Q: How does a small helical binder cover a patch of greasy side chains while satisfying the charged and polar groups around it? The target is an HPt domain-containing protein from Neosynechococcus sphagnicola.

Target: MQEPSHQNDPPSENPINWEFLHQLSDGDTEFQMELLDVFVTDTQSNLDLIKTAIAAQDCRGVEQSAHRIKGASGSLGITAMQSVAATLEDQARDQQLTDAIELLSRLEWLLQTVEAAGSLAS

Starting binder: MSEIILELILELLERYKEDGDALALILIYLLAKRSGSSIFREIVEEYEDEIEEAIEKFEKRKKKRK

A model of the two together, with the target as the first chain:
Amino acid sequence: MQEPSHQNDPPSENPINWEFLHQLSDGDTEFQMELLDVFVTDTQSNLDLIKTAIAAQDCRGVEQSAHRIKGASGSLGITAMQSVAATLEDQARDQQLTDAIELLSRLEWLLQTVEAAGSLAS
Amino acid sequence: MSEIILELILELLERYKEDGDALALILIYLLAKRSGSSIFREIVEEYEDEIEEAIEKFEKRKKKRK
Repeated sequence: MQEPSHQNDPPSENPINWEFLHQLSDGDTEFQMELLDVFVTDTQSNLDLIKTAIAAQDCRGVEQSAHRIKGASGSLGITAMQSVAATLEDQARDQQLTDAIELLSRLEWLLQTVEAAGSLAS
Repeated sequence: MSEIILELILELLERYKEDGDALALILIYLLAKRSGSSIFREIVEEYEDEIEEAIEKFEKRKKKRK
């Protein structure tokens, strides 16, 4: 007897606020992709810096790179990443890295979702 | 001109002045170029050297990710 796999899930929440990007771009998909490409490239660099900073127990480095992800995410309306990055920044500012690996993993997963959604938009 | 684009460009410029984050300049450039407005062109020209450097470094990072 198989378990019900899921209760009726809400529609998949993507991390990208397409309504906001549409307002910035007048619906120009090519421009939306350009903005997302810049975001993905810059955010991957900051995630790599966060990985290094966590390994070094460098709370200031984590805070600085999380702050940049928070800003970039907020500018493009990627509120899920903005929220997680803000939490990581706040915790690092308080010298608390207990959850840093989990928050980093959440950011990495969200960024992959953003990158995938950008590739499928056309 | 959309007020949302103007508000975002001004926010990005403030962030750049505060943190020196080169991403902010790249976003300003892209938004200004898309708009075609002469007002935003003047902002881009004021920071032309910094924008060019930021774009160059960004492109190098993209190639290394390959």

A: It needs nonpolar groups that fit and polar partners within reach. Every structure and outcome here is a computed prediction, with nothing measured at the bench.

Q: Does editing the binder's leucine 31 to arginine, arginine 34 to lysine and lysine 62 to tyrosine cost us binding?

A: Yes, predicted binding falls sharply. In the parent sequence, our best design so far, Leu31 rests on target Phe31, while Arg34 and Lys62 pair with target Asp28 and Asp37. The mutant has no reliable pose, so the cause is uncertain.

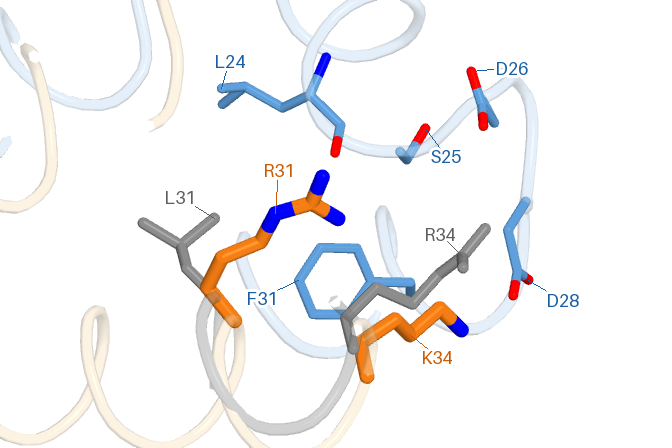
Arginine 34 to lysine and leucine 31 to arginine, overlaid on the parent's pose near target Asp28 and Phe31, with old side chains gray, new ones orange and target residues blue. In every panel, a dashed line is a polar contact in that particular model; a bond that most other predictions lack is treated as absent in the text.

Q: Would leucine 8 to phenylalanine, aspartate 21 to leucine and phenylalanine 58 to tyrosine compromise the hold?

A: Likely, and severely; again the placement is unreliable. Losing Asp21's salt bridge to target Arg68 may matter, as may crowding where Leu8 meets target Leu24 or Phe58 meets target Val38.

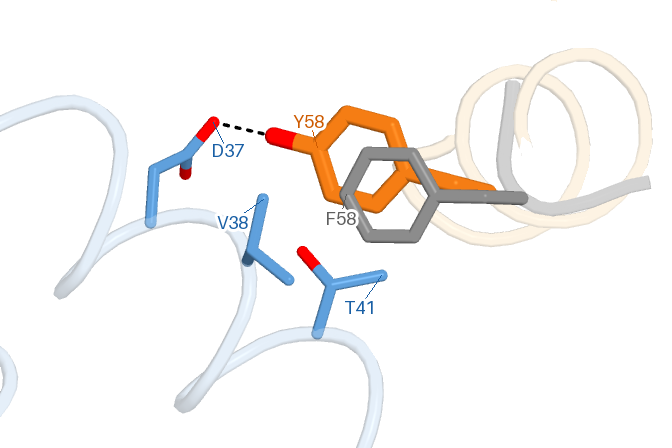
Phenylalanine 58 to tyrosine near target Val38 and Thr41.

Q: How would leucine 30 to lysine and lysine 33 to glycine change the interaction?

A: They likely wouldn't. Lys30 gives up target Leu35 but reaches Val38 and pairs with Glu34, which Lys33 only grazed. The trade seems even, and the parent sequence stays.

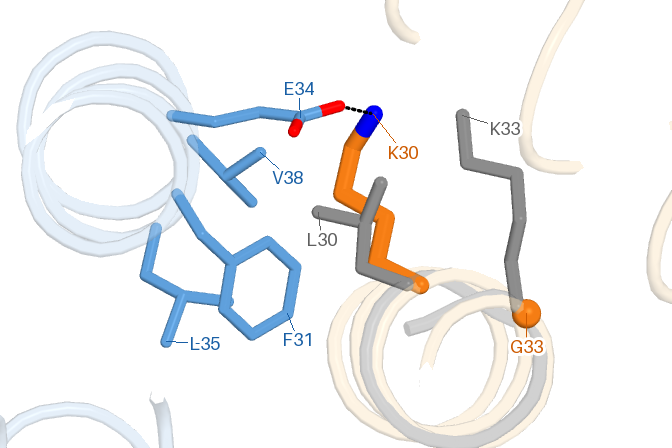
Leucine 30 to lysine and lysine 33 to glycine near target Phe31 and Glu34.

Q: Does binding survive phenylalanine 58 to leucine and arginine 65 to tyrosine intact?

A: Yes, and it is predicted to improve. Leu58 keeps target Val38 and Thr41 and adds Asp42. Tyr65 trades a salt bridge with target Glu115 for packing on Gln44 and a hydrogen bond to Asp48. Either edit could be responsible, and both enter the parent sequence.

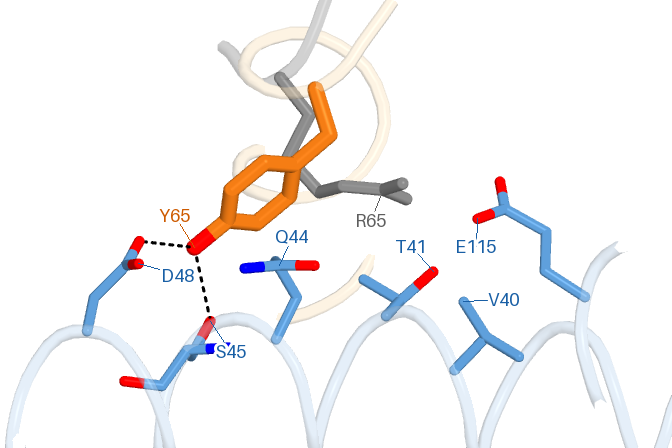
Arginine 65 to tyrosine near target Gln44, Asp48 and Glu115.

Q: So if I introduce aspartate 19 to glutamate, leucine 23 to phenylalanine and arginine 34 to histidine, does binding go down?

A: No, predicted binding goes up. The longer Glu19 lies against target His67, keeping its hydrogen bond. Phe23 extends leucine's coverage to target Phe39. His34 replaces the salt bridge to target Asp28 with a hydrogen bond and engages Ser25's backbone. All three carry forward.

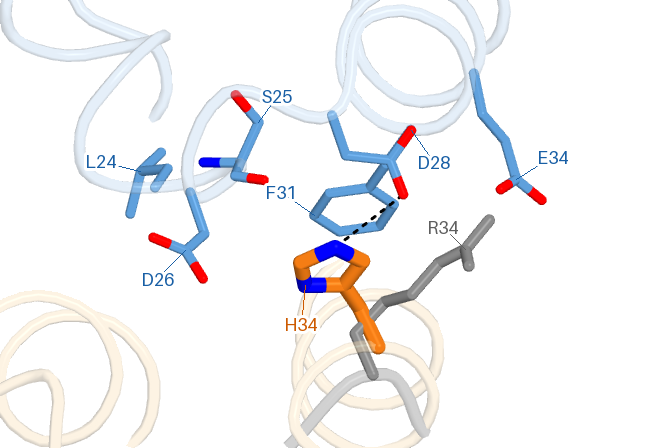
Arginine 34 to histidine near target Ser25, Asp28 and Phe31.

Q: Do leucine 12 to valine, leucine 31 to valine and leucine 58 to isoleucine cost us anything?

A: Yes, a great deal of predicted binding. The valines keep leucine's contacts, but Ile58 loses target Val38, and binder Leu27 and Leu30 lose target Leu76 and Phe31. Branching close to the backbone may spoil the fit.

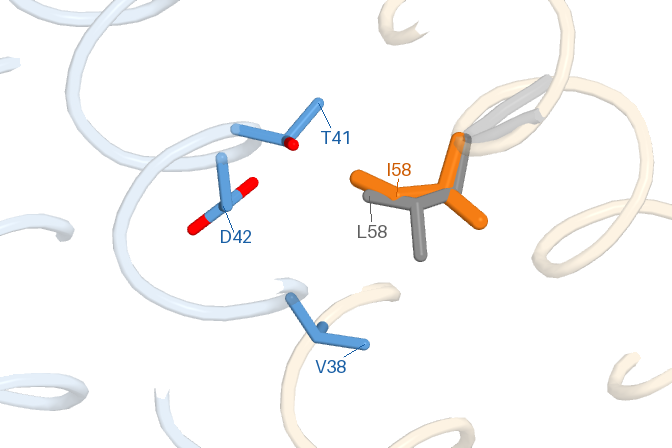
Leucine 58 to isoleucine near target Val38, Thr41 and Asp42.

Q: Would phenylalanine 23 to leucine and lysine 62 to leucine loosen the hold?

A: Yes, they likely would. Leu23 falls short of target Val38 and Phe39, and Leu62 keeps target Thr41 but cannot pair with Asp37. Either loss could explain it.

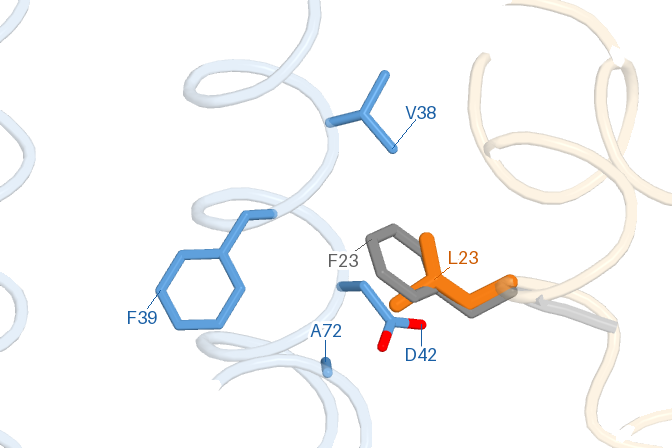
Phenylalanine 23 to leucine near target Val38, Phe39 and Ala72.

Q: How would arginine 15 to leucine, lysine 33 to leucine and arginine 61 to lysine affect the interaction?

A: They are expected to weaken it. Leu15 cannot make arginine's hydrogen bonds to target Ser75 and the Gly71 backbone, and Leu33 drops a salt bridge to target Glu34. Lys61, though still positive, loses the links to target Asp42 and Ser45 apart from packing on the serine.

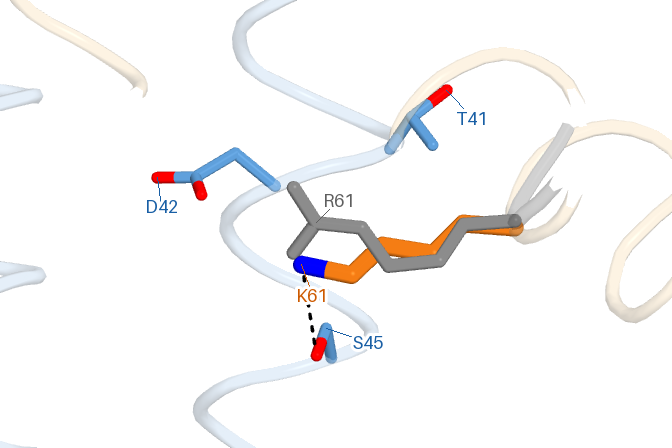
Arginine 61 to lysine near target Asp42 and Ser45.

Q: Does binding survive leucine 8 to valine, leucine 31 to tyrosine and leucine 58 to phenylalanine?

A: No, it weakens greatly in the prediction. Val8 loses target Ser75, and Phe58 loses target Asp42. Tyr31 gains target Leu35 and a hydrogen bond to Leu24's backbone, but binder Leu30 loses Leu35, so the ring may displace its neighbor.

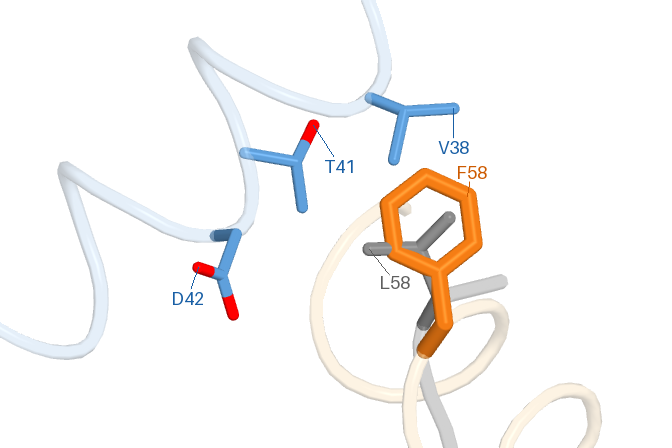
Leucine 58 to phenylalanine near target Val38, Thr41 and Asp42.

Q: If I introduce phenylalanine 23 to tyrosine, histidine 34 to phenylalanine and arginine 61 to glutamine, does binding go down?

A: Yes, predicted binding drops. Tyr23 keeps the same partners. Phe34 packs like histidine but cannot hydrogen-bond to target Ser25 or Asp28, and neutral Gln61 forfeits the salt bridge to target Asp42. These polar losses are plausible causes.

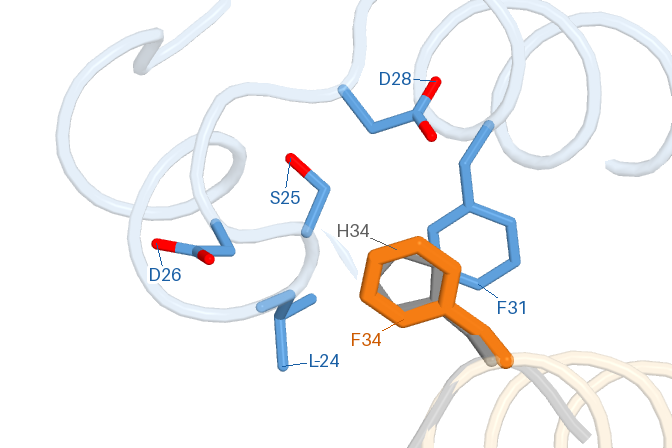
Histidine 34 to phenylalanine near target Ser25, Asp28 and Phe31.

Q: Is there a cost to leucine 30 to phenylalanine and lysine 62 to arginine?

A: Yes, binding is predicted to suffer. Arg62 preserves lysine's contacts, but Phe30 misses target Leu35, and binder Lys33 parts from target Glu34. The ring may sit less well than leucine.

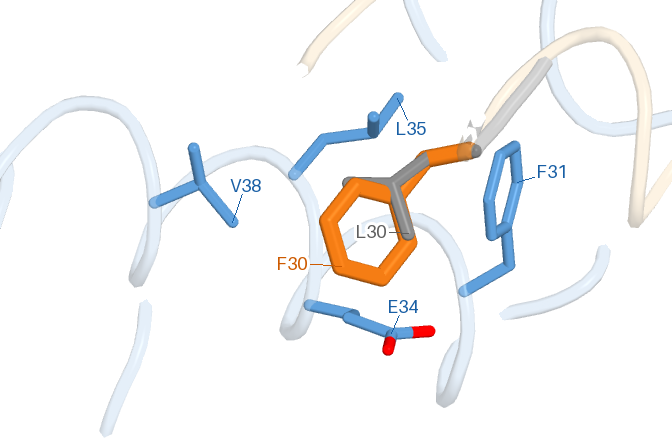
Leucine 30 to phenylalanine near target Phe31, Glu34 and Leu35.

Q: Would leucine 8 to methionine and histidine 34 to methionine compromise the hold?

A: Yes, probably. Met8 keeps target Leu24 but loses Ser75. Met34 reaches target Leu24 yet abandons the hydrogen bonds to Ser25 and Asp28, again suggesting that this spot prefers a donor.

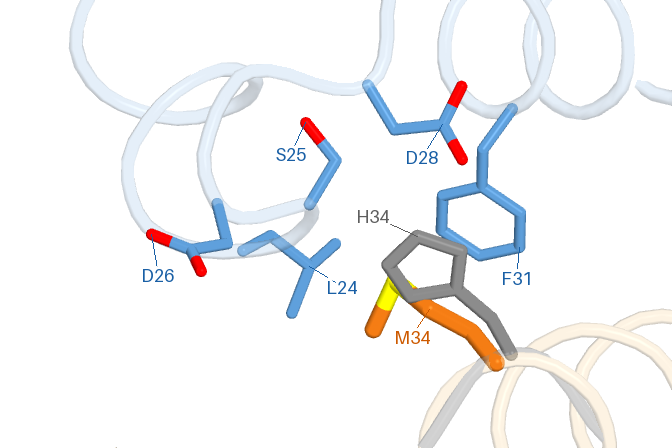
Histidine 34 to methionine near target Leu24, Ser25 and Asp28.

Q: What would phenylalanine 23 to glycine and leucine 58 to arginine do to the interaction?

A: The prediction is a much weaker one. Gly23 leaves target Val38, Phe39 and Ala72 without the ring's cover, and glycine can destabilize a helix. Arg58 pairs with target Asp37 but leaves Thr41 and Asp42.

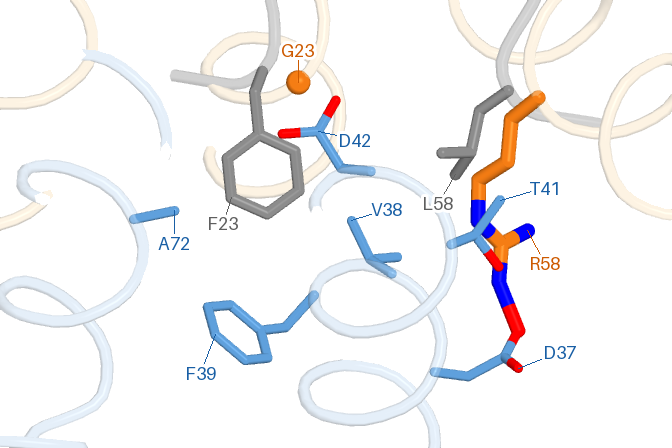
Leucine 58 to arginine and phenylalanine 23 to glycine near target Asp37, Val38 and Phe39.

Q: Does binding come through serine 2 to asparagine, isoleucine 5 to alanine and isoleucine 26 to valine intact?

A: Yes, and predicted binding improves. Ser2 had no lasting contact, whereas Asn2 hydrogen-bonds to target Asp26 and the backbone of Gln23 and Leu24. Ala5 mostly withdraws from target Leu24, which binder Leu31 now touches, and Val26 keeps target Val38. The gains apparently outweigh lost hydrogen bonds from binder His34 and Arg61 to target Ser25 and Ser45. This mutant becomes the parent sequence.

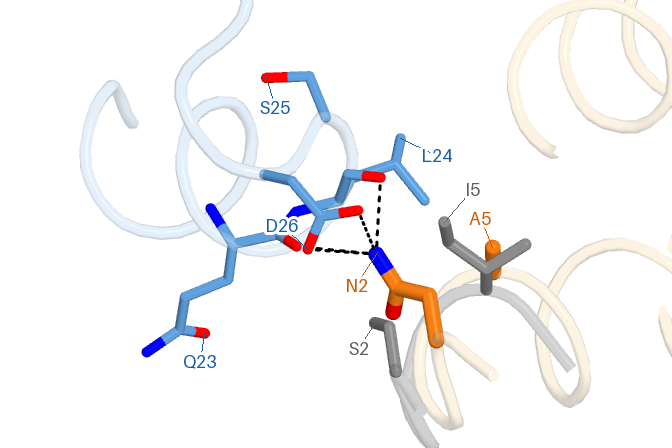
Serine 2 to asparagine and isoleucine 5 to alanine near target Gln23, Leu24 and Asp26.

Q: With phenylalanine 23 to tyrosine, leucine 58 to tyrosine and arginine 61 to proline, does binding go down?

A: Yes, steeply in the prediction. Tyr23 and Tyr58 add hydrogen bonds to target Ala72's backbone and Asp42, respectively. But Pro61 loses the Asp42 salt bridge and may distort its helix, which could explain why binder Tyr65 lets go of target Gln44 and Asp48.

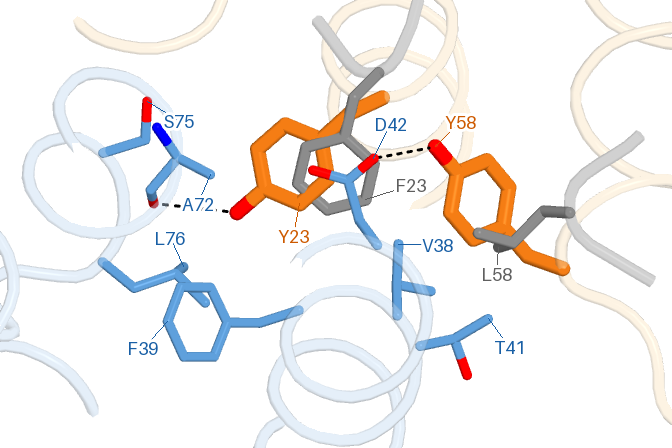
Phenylalanine 23 to tyrosine and leucine 58 to tyrosine near target Val38, Asp42 and Ala72.

Q: Do alanine 5 to glutamine, leucine 12 to valine and leucine 31 to phenylalanine cost us binding?

A: Yes, predicted binding is reduced. Gln5 hydrogen-bonds to target Asp26 and Leu24's backbone, but binder Asn2 loses that backbone, suggesting competition. Val12 still only brushes target Ser75. Binder Phe31 keeps leucine's partners, while binder Leu30 loses the target's Phe31.

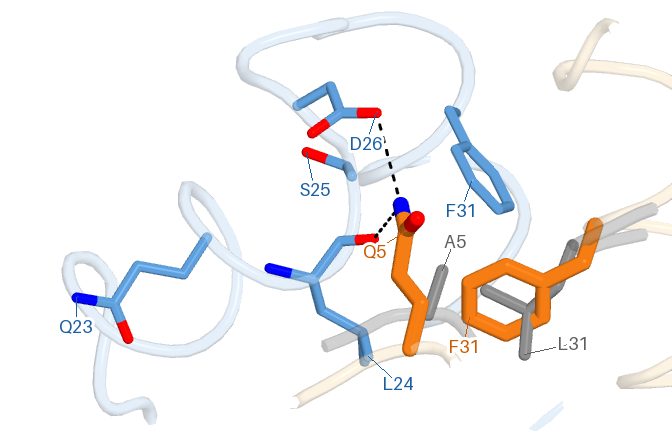
Leucine 31 to phenylalanine and alanine 5 to glutamine near target Leu24, Asp26 and Phe31.

Q: Which design is best overall?

A: The one carrying Asn2, Ala5, Glu19, Phe23, Val26, His34, Leu58 and Tyr65. It is predicted to bind far better than the start, with a confidently modelled interface.

Final binder: MNEIALELILELLERYKEEGDAFALVLIYLLAKHSGSSIFREIVEEYEDEIEEAIEKLEKRKKKYK

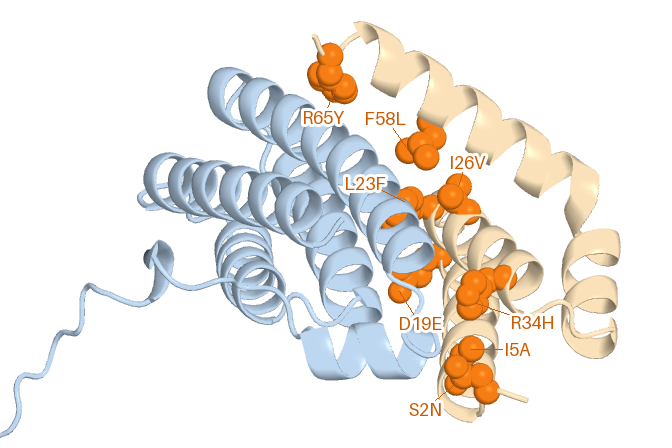
The final complex, with the target pale blue, the binder pale orange and side chains that differ from the start as orange spheres.

Q: What does this target want from a binder?

A: Since the edits come in groups, each preference is an inference. At the center, the predictions favor binder Phe23 over target Val38, Phe39 and Ala72, with leucines at binder positions 8, 30, 31 and 58 covering target Leu24, Phe31, Leu35, Val38 and Thr41.

Around the rim, they favor hydrogen-bonding side chains: binder Asn2, Arg15, Glu19, His34 and Tyr65 facing target Asp26, Ser75, His67, Asp28 and Asp48, respectively. They also favor opposite charges, with binder Asp21, Arg61 and Lys62 meeting target Arg68, Asp42 and Asp37.

They disfavor mutants that shrink Phe23, swap those leucines for rings or valine or isoleucine, make position 34 nonpolar or replace Arg61. A new hydrogen bond seems a poor bargain when it comes at the expense of neighboring contacts.